Reading a minibinder interface one variant at a time

A lysine on a long helix stood out in this binding site, offering both a greasy stem to lean on and a charged tip to pair with. It belonged to the target, a 4Fe4S-binding SPASM domain-containing protein from Planctomycetia. Every structure and binding verdict here was a prediction from a modelled interface, not a measurement.

The target sequence, possibly one domain of the protein: MAVGEHRDCFGTMYPDNLHLKVGRTNRGKVFSVQMQRTAAMMPAERKITVDTEQWDQCTACPEFNSCYKLCVAKVALESVVATA

The starting minibinder, 70 residues long: GKRVRVIITVYFNGDPDDPVRFERIIPKSDRKREVYMEGNNYYIYVNGRLVDRIEFPFPFTVVIEIIDED

Modelled complex:
Amino acid sequence: MAVGEHRDCFGTMYPDNLHLKVGRTNRGKVFSVQMQRTAAMMPAERKITVDTEQWDQCTACPEFNSCYKLCVAKVALESVVATA
Amino acid sequence: GKRVRVIITVYFNGDPDDPVRFERIIPKSDRKREVYMEGNNYYIYVNGRLVDRIEFPFPFTVVIEIIDED
Repeated sequence: MAVGEHRDCFGTMYPDNLHLKVGRTNRGKVFSVQMQRTAAMMPAERKITVDTEQWDQCTACPEFNSCYKLCVAKVALESVVATA
Repeated sequence: GKRVRVIITVYFNGDPDDPVRFERIIPKSDRKREVYMEGNNYYIYVNGRLVDRIEFPFPFTVVIEIIDED
């Protein structure tokens, strides 16, 4: 659902969780995610790196609070869809 | 099959009166995957076994409700 009065980058801080590729860096606007597995029976580890310049820009944005909450909600939804 | 309504509510810890809420109707699945988020942590279980854990940089609360739609 589009929110037509937000900036073009709204809701894009994290990469698309439905298409994370193991062994690669998956880039969002602010956060990059690399998935690693050490053993088949162990939980997968996610290494998250922050582009601090982009983070500083986002935290100064008037829409930061709603944007970040939406980014988290999208990650949660995508995880539920992946388990469908 | 049956459909479910997924309702996701996100707020920063300490500020429950300023949530973002998102809803979506999706097909119901027979695979038992569960997503649990608490504070900075995001846990994914498949058929009762932990398969993924992520630590986010900000503490927040995510409430996930899955309700039979039909």

That lysine was K69. The binder laid its strands across the same helix, covering target A73, A76, L77 and V80, while its loops gathered around target Y68 and its fifth strand reached target R46. Each variant was made from the best design so far, the incumbent, and compared with it.

The first variant combined I8K, R33P and P57L. Binder I8 had rested on target A73, A76 and L77, R33 on target T83, and P57 on target F31. Predicted binding was weaker, and the model could not place the binder reliably. A charge facing a nonpolar patch or a proline within a strand could have been responsible, but neither was tested alone.

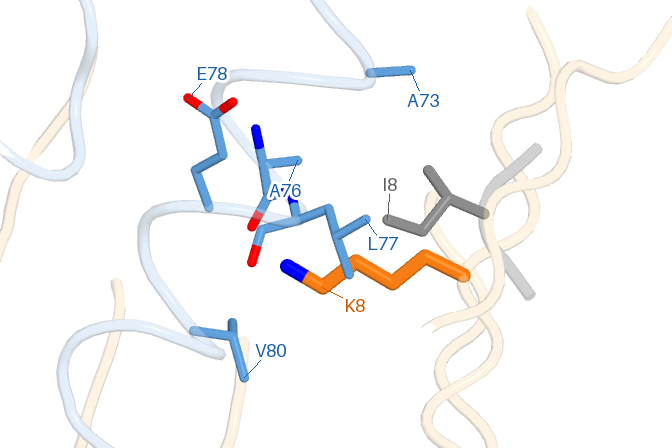
I8K near target A73, A76 and L77, with the old side chain in gray, the new one in orange and target residues in blue. Throughout, dashed lines are the polar contacts of just the one model drawn; a bond that most other predictions lack is treated as absent in the text.

F22V shrank a residue on the binder's second strand that had touched target L77. The mutation was computed to be favorable, and this variant became the incumbent. Valine kept L77 and also reached target A73, while binder D52 gained a hydrogen bond to target S79. A compact side chain well suited to strands may have let the sheet settle more comfortably against the helix.

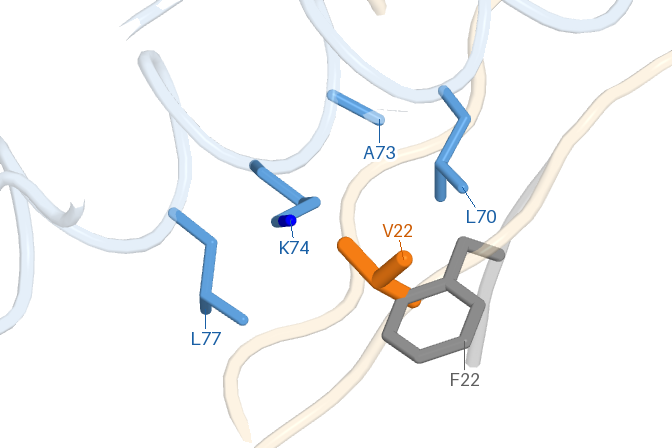
F22V beside target L70, A73, K74 and L77.

D18I replaced a binder loop aspartate that held target K69 through a salt bridge and a backbone hydrogen bond. The predicted effect was negative. Isoleucine preserved the backbone bond but had no charge to offer the lysine, so the missing salt bridge was the likely cost.

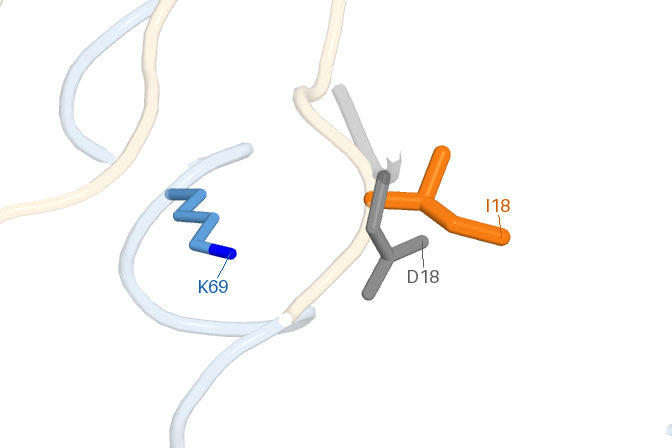
D18I beside target K69.

V20L, D52R and E55L came together. Binder V20 had touched target K69 and L70, D52 had paired with target R46 and bonded to S79, and E55 had made a backbone hydrogen bond to target Y14. Predicted binding was about the same, and the incumbent stayed. Both leucines kept the old contacts, with L55 adding target I48, but R52 put a positive charge next to target R46. Extra packing may have offset that repulsion.

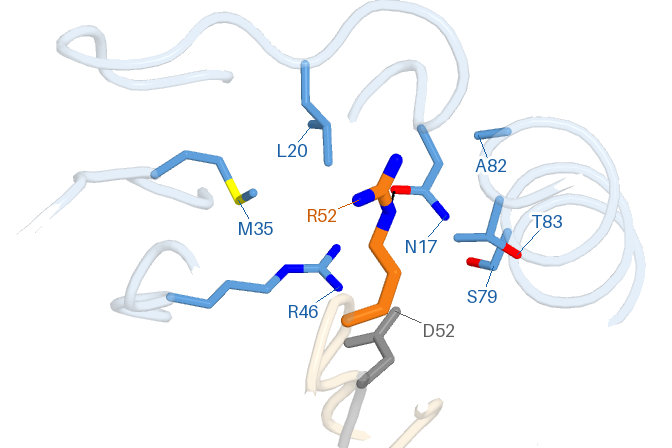
D52R among target M35, R46, S79 and T83.

V20N put a polar amide where the binder's valine lay against target K69 and L70. This variant was far less likely to bind, by the model. Asparagine touched the same residues, although binder F60 lost target Y68. The contacts hardly explained so large a drop; one possibility was the cost of shielding an amide from water without giving it a bonding partner.

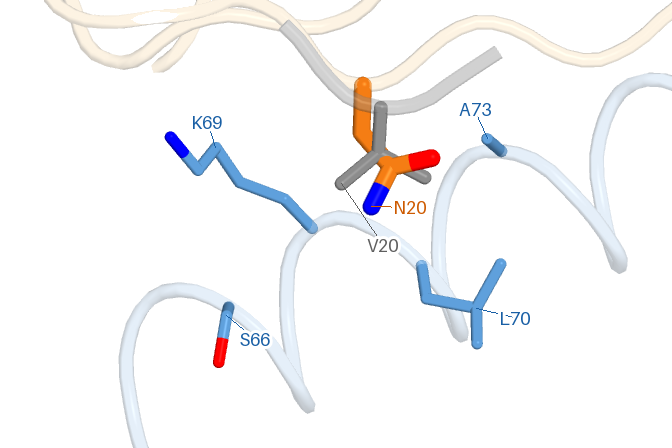
V20N near target S66, K69, L70 and A73.

I8V and I64V each trimmed a binder side chain by one carbon. I8 had sat on target A73, A76 and L77, while I64 only grazed target V80. The pair was predicted to strengthen binding and was carried forward. Both valines kept those contacts, and elsewhere binder Y42 gained packing and a hydrogen bond to the backbone of target A76. Less bulk may have allowed a closer fit, though the credit could not be divided.

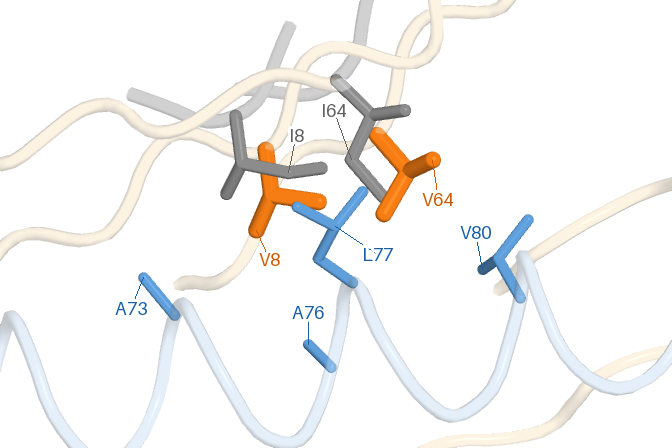
I8V and I64V with target A73, A76, L77 and V80.

V8F, V46H and R53Y introduced rings into the binder's sheet. V8 had touched target A73, A76 and L77, V46 had met target T83, and R53 had brushed target E45 and R46. Predicted binding was much weaker. H46 and Y53 made hydrogen bonds involving backbone atoms, but F8 traded target A73 for V80, and its binder neighbors V6 and V10 lost helix contacts. The phenylalanine may have propped the sheet away, although the other mutations could have contributed.

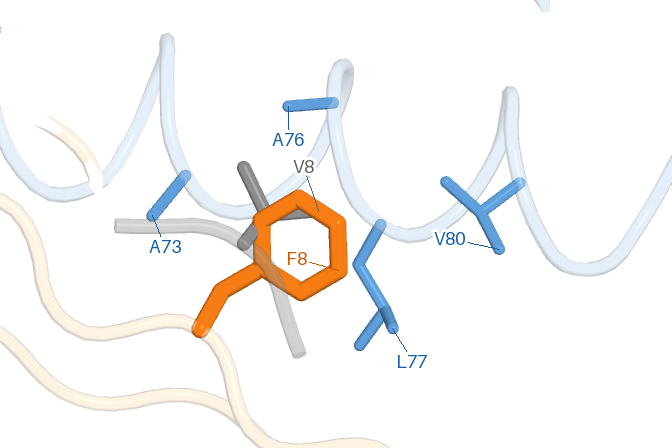
V8F against target A73, A76, L77 and V80.

D52W and F60L changed the binder aspartate paired with target R46 and the loop phenylalanine lying on target Y68 and V72. The combination was computed to be unfavorable. Tryptophan lay against target M35 and R46 without a salt bridge, and leucine scarcely reached V72. Either the lost charge pair or the thinner loop packing could have accounted for the result.

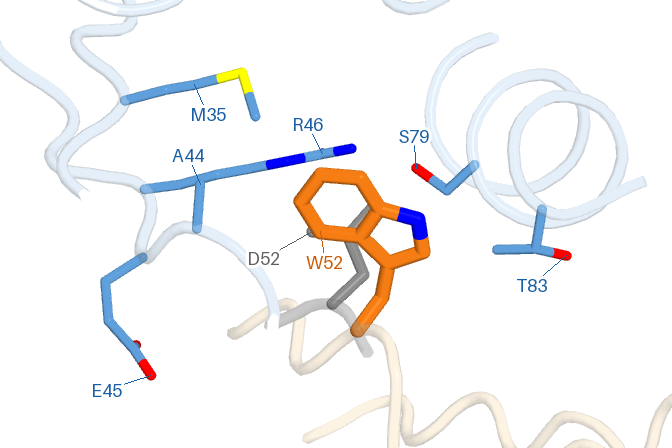
D52W among target M35, A44, E45 and R46.

Y42I and V51Y came next. Binder Y42 had leaned on target A76 and bonded to its backbone, while V51 had only skimmed target P43, A44 and T83. The predicted effect was neutral, and neither mutation was kept. I42 made little contact with A76, whereas Y51 met target A82 and T83 and bonded to the A82 backbone. One tyrosine anchor may simply have replaced another.

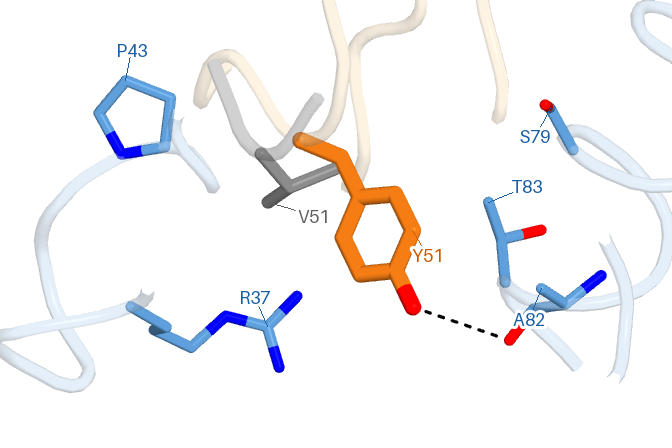
V51Y near target P43, A82 and T83.

F60Q placed a polar side chain in the binder loop where phenylalanine had covered target Y68 and V72. Predicted binding was stronger, making this the new incumbent. Glutamine formed a hydrogen bond to Y68, which also gained a backbone hydrogen bond with binder F58 and contact with binder F12. A tyrosine has a hydroxyl as well as a ring, and glutamine probably suited that polar character in a way that phenylalanine and leucine could not.

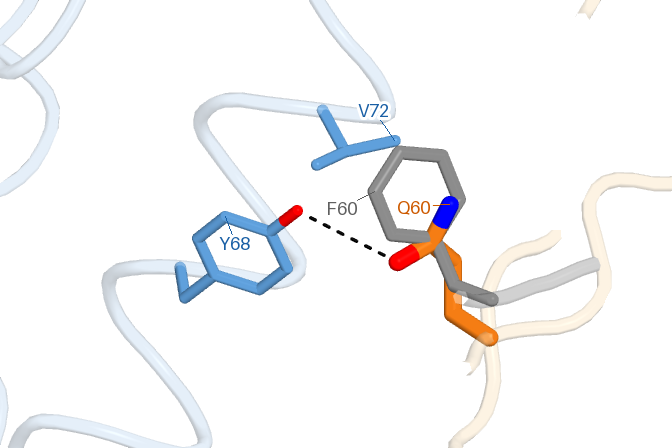
F60Q beside target Y68 and V72.

Y42L, F56P and P57D altered a binder strand and loop together. Y42 had held target A76, F56 had touched target Y14, V72 and V75, and P57 had met target F31, W55 and Y68. The set was predicted to weaken binding. L42 still touched A76 but lost the hydrogen bond, P56 only grazed Y68, and D57 found no lasting partner. Stripping the loop of its nonpolar contacts was a plausible cause, though it was not isolated.

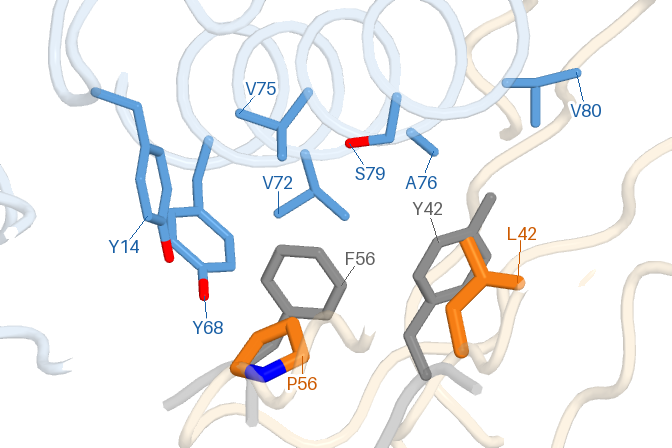
F56P and Y42L with target Y14, Y68, V72, V75 and A76.

V6Y enlarged a residue on the binder's first strand that had touched target L77 and V80. Predicted binding was essentially unchanged, so valine stayed. Tyrosine kept V80 and exchanged L77 for target V81. There seemed to be room for a ring toward this end of the helix, but little to gain from one.

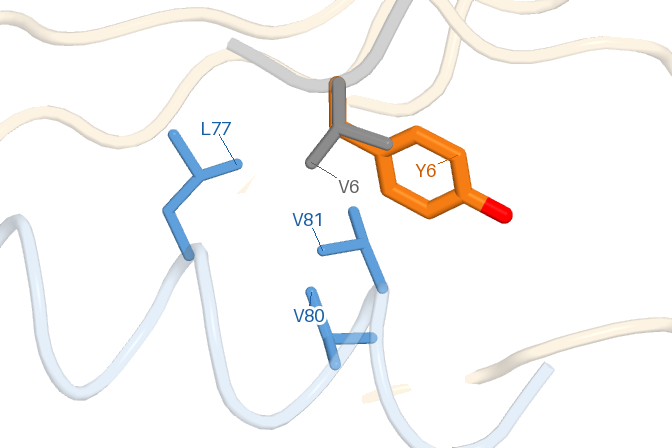
V6Y beside target L77, V80 and V81.

I54D and V64T made two binder positions more polar. I54 had rested against target R46, and V64 had lightly touched target V80. The variant was less likely to bind, by the model. D54 gained a salt bridge to R46 and a hydrogen bond to target S79, and T64 remained marginal, but binder R33 and Y42 lost their hydrogen bonds to the helix. The new bonds may not have repaid those losses and the cost of taking polar groups out of water.

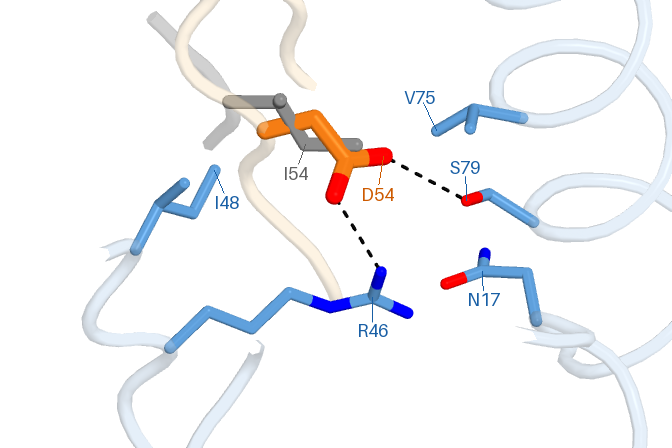
I54D among target R46, I48, V75 and S79.

R33F replaced an arginine on the binder's third strand that had hydrogen-bonded to target T83. The predicted effect was strongly negative. No trustworthy bound arrangement emerged, so there were no new contacts to interpret. Losing a polar partner for the end of the helix was a possible reason.

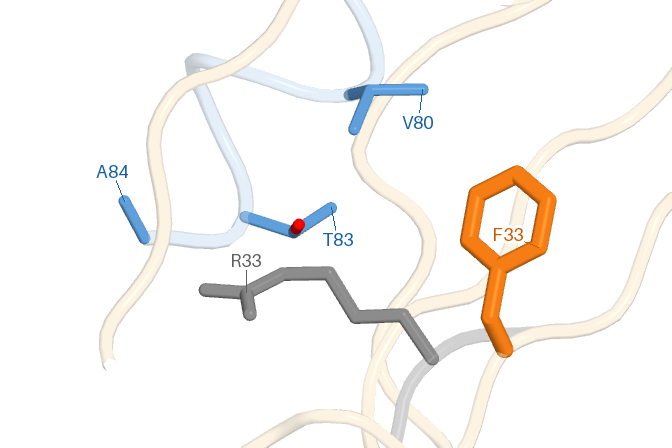
R33F laid onto the earlier design's pose, near target V80, T83 and A84.

R33Y exchanged the same binder arginine, with its bond to target T83, for tyrosine. Predicted binding held about level, and the incumbent remained. The ring lay on target V80, and the residue hydrogen-bonded to the backbone of target T83 and A84. Since tyrosine differs from phenylalanine only by a hydroxyl, the comparison suggested that the ability to form hydrogen bonds mattered here.

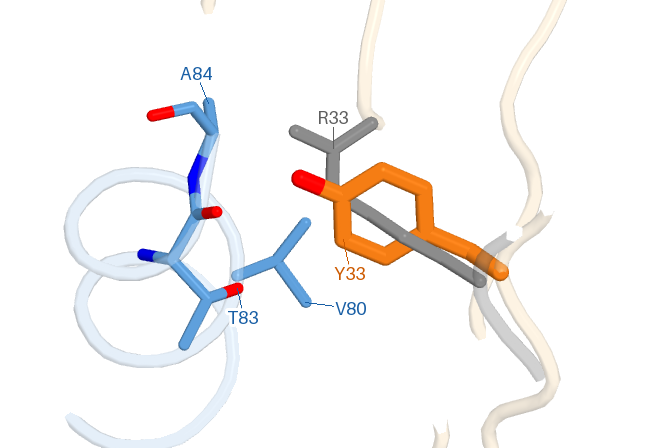
R33Y near target V80, T83 and A84.

I44M gave the binder's fourth strand a more flexible side chain where isoleucine had touched target S79 and V80. The mutation was computed to be neutral and was not kept. Methionine met target V80 and T83, apparently trading one patch of contact for a comparable one.

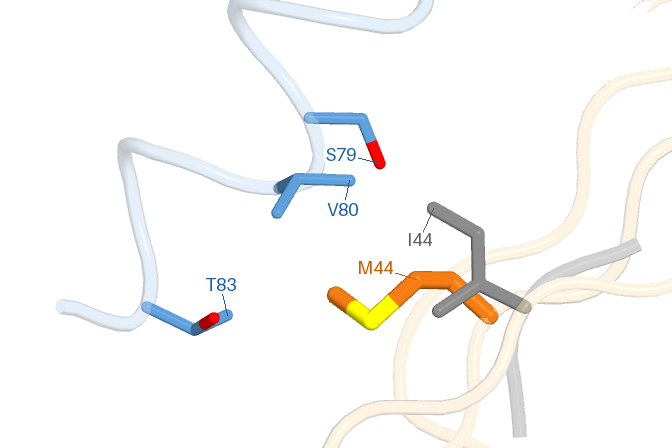
I44M beside target S79, V80 and T83.

R31K, D52E and E55R rearranged charged residues on the binder. R31 had bonded to the backbone of target T83, D52 had paired with target R46, and E55 had no consistent partner. The predicted effect was positive, and all three were kept. E52 preserved the salt bridge and added target A44, K31 had no stable contact, and R55 brushed target R46 and I48. Binder R24 also gained a salt bridge to target E78. Glutamate's longer reach may have helped, but no variant separated the three mutations.

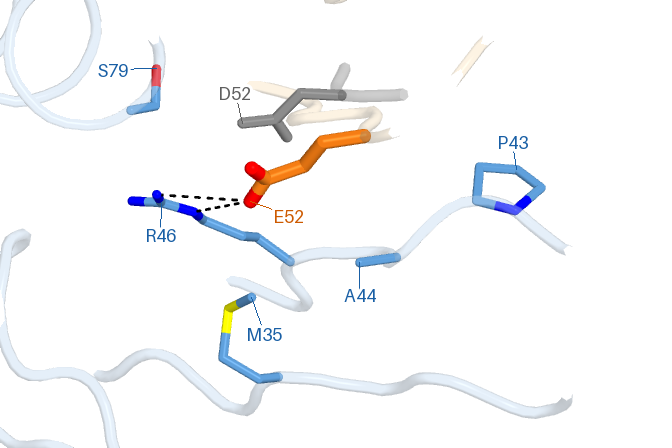
D52E among target M35, P43, A44 and R46.

That variant was the best design overall, carrying I8V, F22V, R31K, D52E, E55R, F60Q and I64V. Its predicted binding was far stronger than that of the start, and its interface was modelled with confidence.

The final sequence: GKRVRVIVTVYFNGDPDDPVRVERIIPKSDKKREVYMEGNNYYIYVNGRLVERIRFPFPQTVVVEIIDED

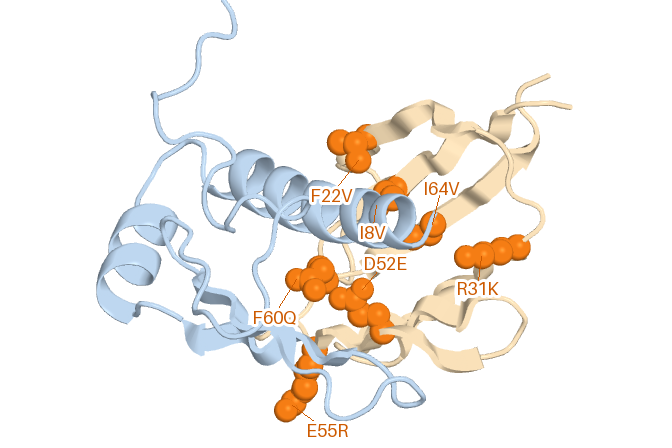
The whole final complex, with the target in pale blue, the binder in pale orange and the side chains that differ from the start as orange spheres.

Taken together, the predictions favored a compact, nonpolar face against the target helix from K69 to L77, supplied by valines at binder positions 8, 10, 20 and 22. The clearest evidence came from the single mutations at 20 and 22, while variants that included lysine or phenylalanine at 8 also fared poorly. Binder positions 6 and 44 were more forgiving. In the final model, binder F56, P57 and F58 covered a nonpolar patch that included target Y14, F31 and W55, and the fifth strand paired its backbone with target A44 and R46.

Around that core, the predictions favored well-placed polar groups: an acid at binder position 18 for target K69, glutamine at 60 for target Y68, and arginine or tyrosine at 33 near the helix end. Glutamate at 52 facing target R46 and tyrosine at 42 on target A76 belonged to the best design, though their support came only from combined mutations. The changes to avoid, by the model, were bulk or charge at 8, asparagine at 20, phenylalanine at 33, loss of the acid at 18 and, less certainly, loss of the nonpolar loop contacts at 56 and 57.